The target is a putative endonuclease from Bacteroidota, or possibly one domain of it.

Target sequence: MKLFYVYIVECSDKSYYTGFTSNLDKRIVEHNVGTHDNAYTLKRRPVILKWTEQFTDLNPAIAVEKQIKGWSHKKKRHL

Starting nanobody, numbered sequentially and not by an antibody scheme: QVQLQESGGGLVQPGGSLRLSCAASGLTSRPIQMSWYRQAPGKERELVATTYGKGDVTQYADSVKGRFTISRDNAKNTVSLQMNSLKPEDTAVYYCNLGVILGSRLREYWGQGTQVTVSS

Here is the predicted structure of the unmutated complex.
Amino acid sequence: MKLFYVYIVECSDKSYYTGFTSNLDKRIVEHNVGTHDNAYTLKRRPVILKWTEQFTDLNPAIAVEKQIKGWSHKKKRHL
Amino acid sequence: QVQLQESGGGLVQPGGSLRLSCAASGLTSRPIQMSWYRQAPGKERELVATTYGKGDVTQYADSVKGRFTISRDNAKNTVSLQMNSLKPEDTAVYYCNLGVILGSRLREYWGQGTQVTVSS
């Protein structure tokens, strides 16, 4: 069974980044090493995982990621 | 239950060194991230250092780069912070923080804190 993760990280400037992955541990490492294809988090390390939710189905995970990406910083903090 | 115990704090002169340790008990899985935070009087708690994965990736606050080293001992479930070239502005209560994935969610655990005082 393949698992999917929606996650929020806090960046060094206290901003939040919302992402999606099938391998959360590896993705957090990639953000902090600088090998992830994302200039936003690259410039704002250290990046700290602050929230995640696991899904067994891809479509619900994508829907949740899209919803959360539209949230304000204040709303993300309440997770 | 998960419990964290910090140790190694104390009073030290400027330029001195201290080694903080955080021993974790009750863990059922490897933490996804292990961090040290600090809080000085009248200031907000701030991230000092963090390590990810199995301890092979580390990141530091700019104010401590080159002076502090975070490490983990997987055999003892311990994360440590080696603090060299200490300055008065490093004076704070230092907290250990672990992030663990449990029940498909992130759980955070905090130590009680250990005081570090850098003074002449």

All structures and effects on binding described here are inferred from computational predictions, not measured.

The first mutant carries Q59L in CDR2, where the binder's Gln59 hydrogen-bonds to the backbone of target Asn32 and rests against that residue and Pro46. Judged against the incumbent, here the starting design, Q59L confers greatly diminished predicted binding. The mutant has no reliable docked structure and is set aside. A bulky, wholly nonpolar side chain may suit this partly polar site poorly.

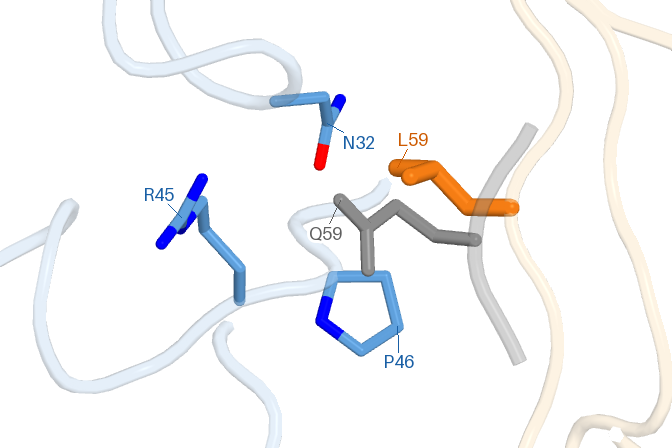
Q59L near target Asn32, Arg45 and Pro46, with the old side chain in gray, the new one in orange and target residues in blue. Here and below, any dashes link polar atoms that lie close in one sampled model; the text follows the consensus of the predictions, so the two can differ.

Y52W changes a CDR2 tyrosine that lies against Ile28 and Asn32 of the target helix and hydrogen-bonds to Asn32 and the backbone of Val47. With Y52W, the binder ends up binding better in the prediction, and this mutant becomes the incumbent. Trp52 keeps the packing on Ile28 and Asn32 and also reaches target Ile48 on the strand. The tyrosine's hydrogen bonds disappear, as does a salt bridge from binder Arg30 to target Asp25, so the larger ring's coverage of hydrophobic surface seems to outweigh these losses.

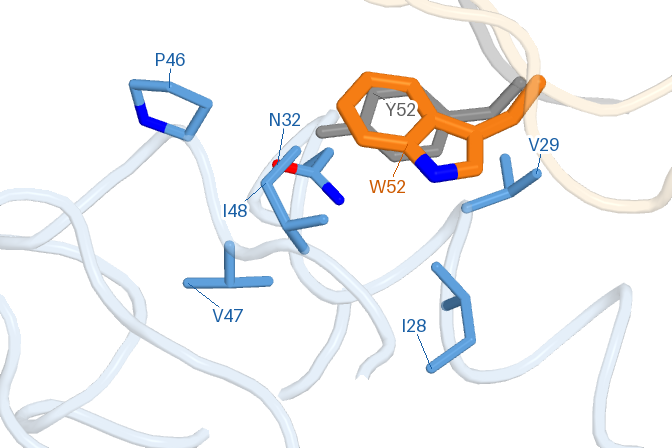
Y52W among target Ile28, Val29, Asn32, Pro46, Val47 and Ile48.

S104Y falls in CDR3, where Ser104 sits against target Gln54 and pairs with it through a backbone hydrogen bond. Of the incumbent and the S104Y mutant, the better predicted binder is the incumbent, by a wide margin. The mutant cannot be placed on the target with confidence. A rigid aromatic ring may be hard to accommodate beside this polar stretch of strand while the backbones stay paired.

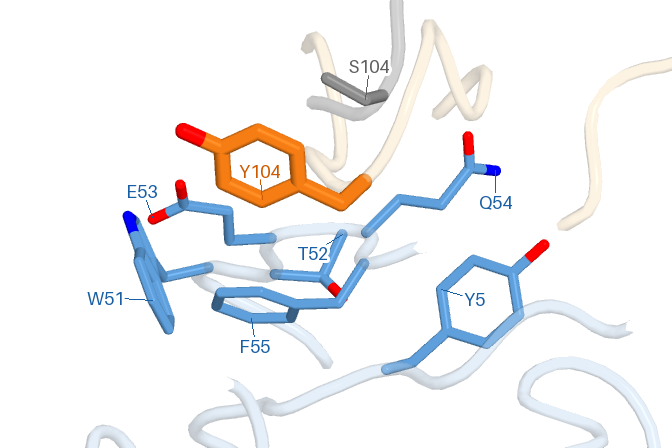
S104Y overlaid on the earlier pose, with target Tyr5 and Trp51 to Phe55.

The next change, I101V, shortens a CDR3 residue that only grazes target Leu24 and Thr52. The computed verdict is neutral for binding, and the incumbent stands. Val101 makes the same glancing contacts, which suggests that the extra carbon of isoleucine contributes little in this design.

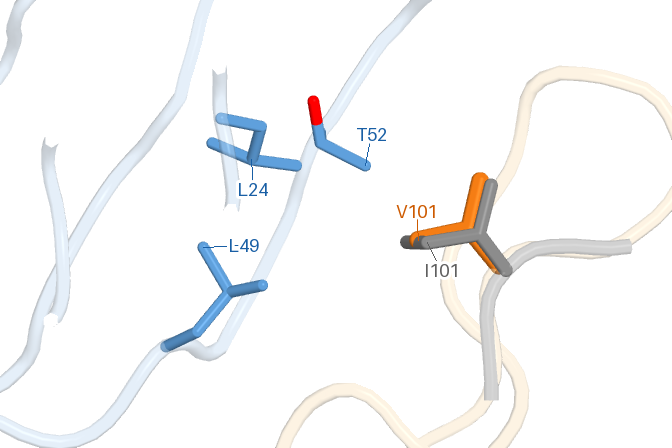
I101V beside target Leu24, Leu49 and Thr52.

L106D puts an acid in CDR3 where Leu106 packs against Leu49 and Lys50 of the target strand. Relative to the incumbent, L106D is predicted to make the nanobody a far poorer binder, and it is discarded. No dependable complex emerges. Although aspartate might in principle pair with the lysine, the site probably needs the leucine's nonpolar bulk, and a carboxylate would be costly to shield from water there.

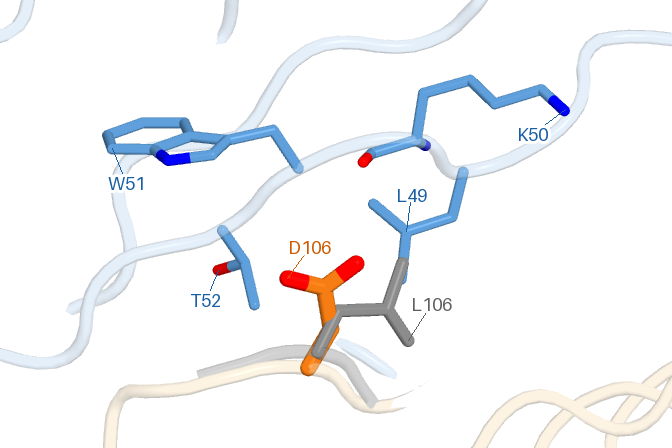
L106D superimposed on the earlier pose, with target Leu49, Lys50, Trp51 and Thr52.

L106V replaces the same leucine, on target Leu49 and Lys50, with a smaller hydrophobic residue. Compared with the incumbent, it confers sharply diminished binding in the model, so leucine stays. The binding mode is again uncertain. Hydrophobicity alone appears insufficient: valine, like aspartate, may lack the reach and shape to fill the space against the strand.

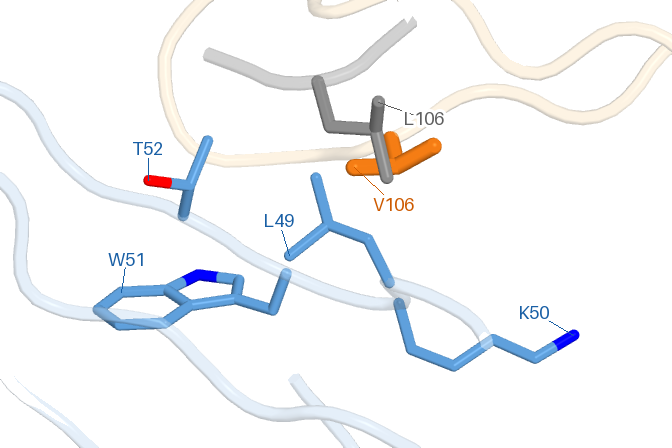
L106V next to target Leu49, Lys50, Trp51 and Thr52.

The following mutant combines T50R and G53L in CDR2 with L106V. In the incumbent, Thr50 packs against target Ile48, Gly53 brushes Val29, and Leu106 covers Leu49 and Lys50. With these changes, the binder is expected to end up binding much worse, and none is retained. The prediction settles on no convincing arrangement. Since L106V is very damaging alone, the result says little about the other two changes.

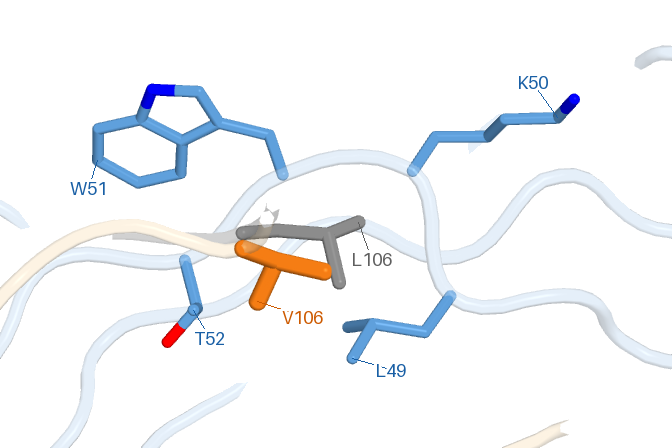
L106V from the combined mutant, laid onto the earlier pose by target Leu49 to Thr52.

S104R returns to the CDR3 serine whose backbone pairs with target Gln54. Between the incumbent and this mutant, the better predicted binder is the mutant, which takes over with Trp52 and Arg104. The arginine preserves the backbone bond and packing with Gln54 and adds a salt bridge to target Glu53. Set beside the tyrosine result, this suggests that the position has room for a long side chain when it is flexible and complements the nearby negative charge.

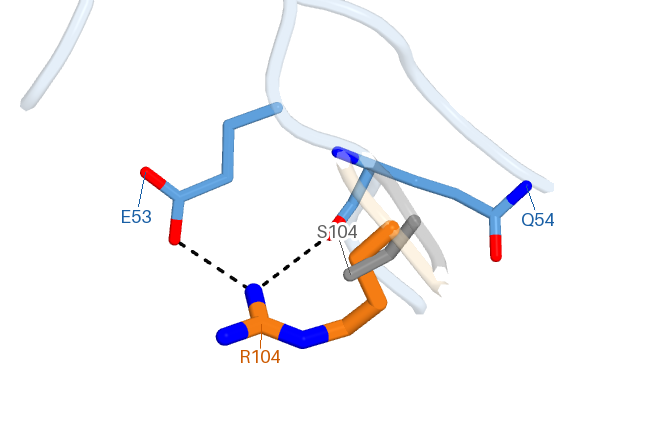
S104R with target Glu53 and Gln54.

Q59T substitutes a short polar residue for the glutamine that bonds to the backbone of target Asn32 and contacts Asn32 and Pro46. The change is predicted to be neutral for binding, leaving the incumbent in place. Thr59 touches only Pro46, so the hydrogen bond appears dispensable. The earlier penalty for leucine therefore more likely reflects its shape or nonpolar character than the loss of that bond.

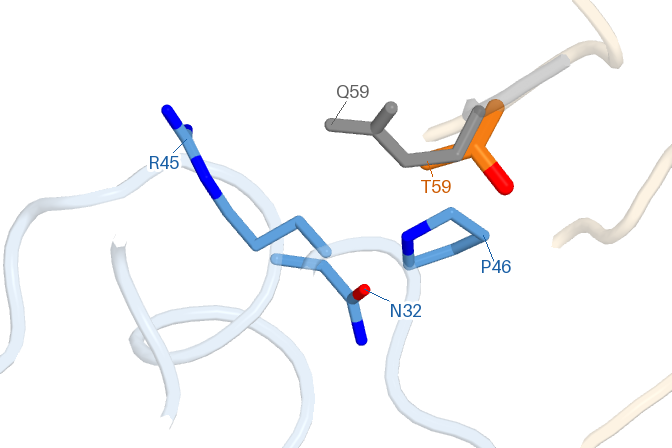
Q59T alongside target Asn32, Arg45 and Pro46.

G53Y, G103D and R104L are then made together. Binder Gly53 lies at the edge of target Val29, Gly103 has no consistent partner, and Arg104 engages Glu53 and Gln54. Relative to the incumbent, the set yields a much poorer predicted binder and is dropped. No trustworthy pose is obtained. Removing a positive charge and adding a negative one near target Glu53 could be unfavorable, as could replacing flexible glycines, but this mutant cannot apportion the blame.

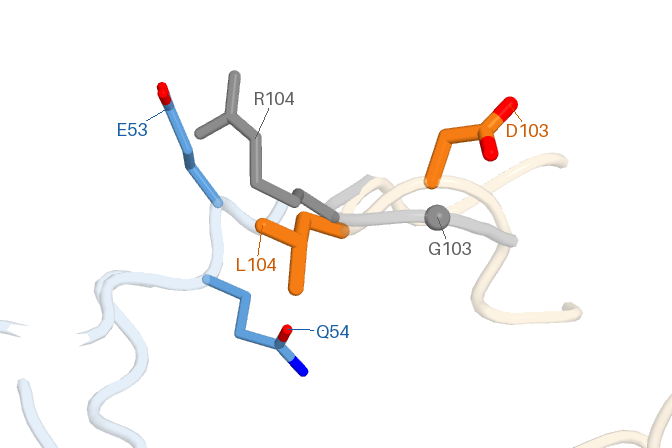
R104L and G103D mapped onto the earlier pose, with target Glu53 and Gln54.

D56G removes the side chain of a CDR2 aspartate that has no persistent contact with the target. Judged against the incumbent, it confers diminished predicted binding, and Asp56 is kept. Gly56 makes no steady contact either, so the contacts do not explain the result. One possibility is that glycine loosens the loop carrying Trp52.

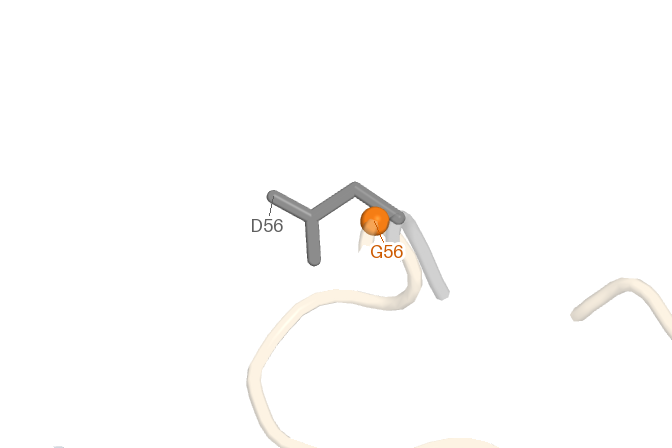
D56G, with no target residue close enough to be drawn.

G53Y is next made alone, at the glycine that skims target Val29. The binder ends up binding far worse in the model, and the incumbent is unchanged. Tyr53 finds no stable partner, and although binder Lys54 now packs against target Asp25, Trp52 loses Ile48. The ring may shift CDR2 unfavorably in this sequence context without supplying a contact of its own.

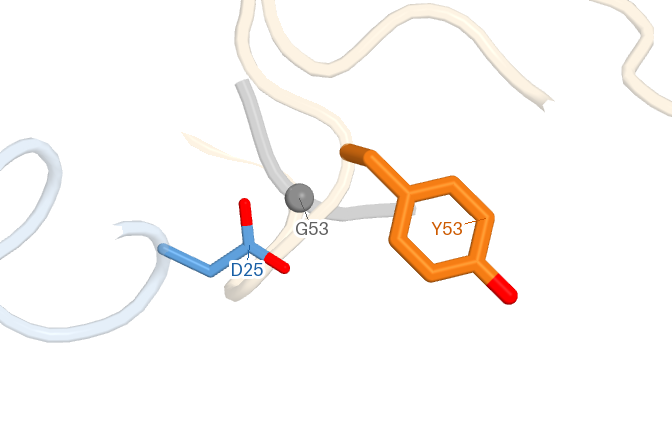
G53Y in the vicinity of target Asp25.

I32V trims the binder's Ile32 in CDR1, which packs against Leu24 and Asp25 of the target helix and Leu49 of the strand. Of the two designs, the incumbent is the better predicted binder and is retained. Val32 holds none of those contacts consistently. The same shortening is harmless at binder position 101, but here the extra carbon appears necessary to reach the patch where helix and strand meet.

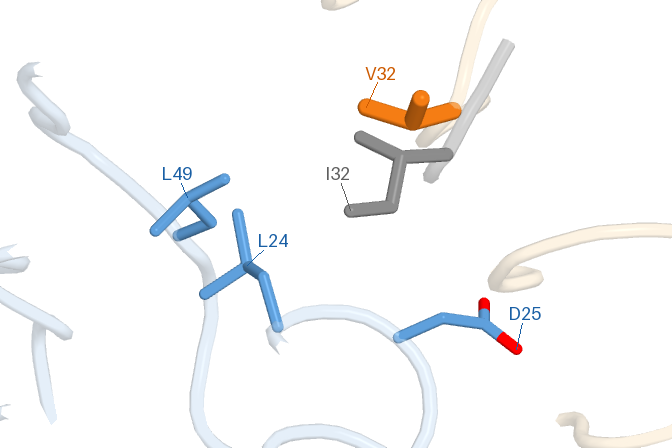
I32V facing target Leu24, Asp25 and Leu49.

R105Q neutralizes a CDR3 arginine that, in the incumbent, lies along target Glu53 and forms a salt bridge with it. The predicted effect is strongly destabilizing for binding, and the change is rejected. Gln105 still hydrogen-bonds to Glu53, but the packing and charge pairing are gone. A shorter, neutral donor seems a poor substitute for arginine, even with Arg104 next to it.

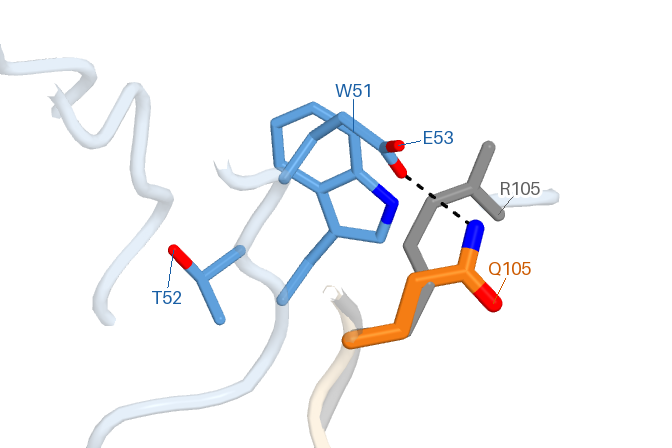
R105Q near target Trp51, Thr52 and Glu53.

Another mutant joins G53Y, T58A and Q59T, all in CDR2. Beforehand, Gly53 is marginally in contact with target Val29, Thr58 has no regular partner, and Gln59 bonds to Asn32 and packs against it and Pro46. Relative to the incumbent, the combination makes a better predicted binder, and all three changes are carried forward. Tyr53 just reaches target Asp25, Ala58 has no steady contact, and Thr59 packs on Asn32 and Pro46. Elsewhere, Trp52 exchanges target Ile48 for Val29, Lys54 meets Asp25, and Ile101 settles against Thr52.

Alone, G53Y is very harmful and Q59T neutral, while T58A is never tested separately, so no single change can take the credit. Together they may let the loop sit differently along the helix, and Trp52's contact with Ile48 is apparently not indispensable.

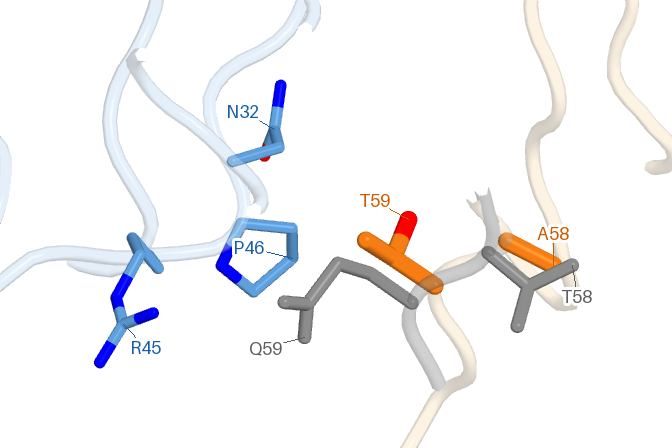
Q59T and T58A with target Asn32, Arg45 and Pro46.

R105Y places an aromatic ring where Arg105 packs and pairs with target Glu53. Judged against the new incumbent, it confers greatly diminished predicted binding, so arginine remains. The mutant's position on the target is unresolved. Tyrosine and glutamine can both donate hydrogen bonds but carry no charge, which points to the salt bridge as the important feature.

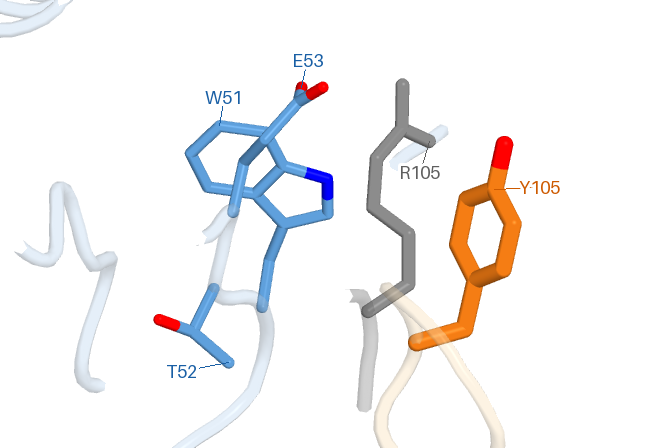
R105Y set onto the earlier pose, with target Trp51, Thr52 and Glu53.

The best design overall carries Y52W, G53Y, T58A, Q59T and S104R. It is predicted to bind far better than the starting nanobody, with a confidently modelled interface.

Final sequence: QVQLQESGGGLVQPGGSLRLSCAASGLTSRPIQMSWYRQAPGKERELVATTWYKGDVATYADSVKGRFTISRDNAKNTVSLQMNSLKPEDTAVYYCNLGVILGRRLREYWGQGTQVTVSS

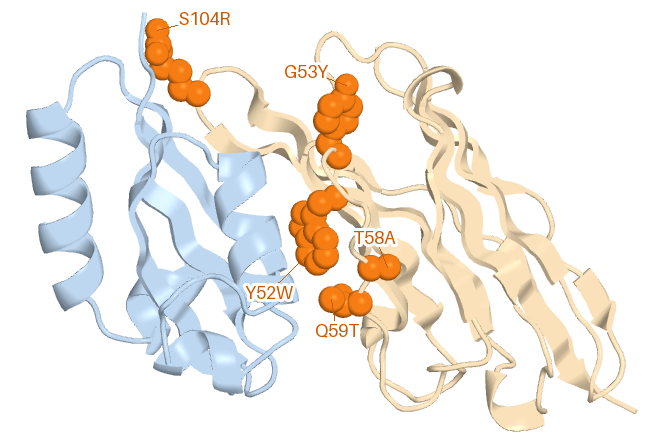
The whole final complex, with the target in pale blue, the binder in pale orange and side chains that differ from the start as orange spheres.

For this target, the predictions favor well-fitted hydrophobic side chains across its helix and strand. On the binder, these are isoleucine at 32 against target Leu24, Asp25 and Leu49, tryptophan at 52 against Ile28, Val29 and Asn32, and leucine at 106 against Leu49, Lys50 and Trp51. They also favor positive charge near target Glu53. Binder Arg105 holds that salt bridge in the final model, while Arg104, preferred to serine, retains only its packing and backbone bond with Gln54.

The final model also has binder Arg30 paired with target Asp25, Gln33 bonded to the backbone of Leu49, Leu47 and Thr50 on Ile48, and Val57 on the helix, although none of these is changed in isolation. Binder position 59 accepts polar glutamine or threonine, and position 101 tolerates valine in the one background tested.

The predictions disfavor shortening binder residues 32 or 106, placing an acid at 106, neutralizing 105, and introducing tyrosine at 104, leucine at 59 or glycine at 56. Tyrosine at 53 is favored only in company with Ala58 and Thr59, so these CDR2 changes are best treated as a set.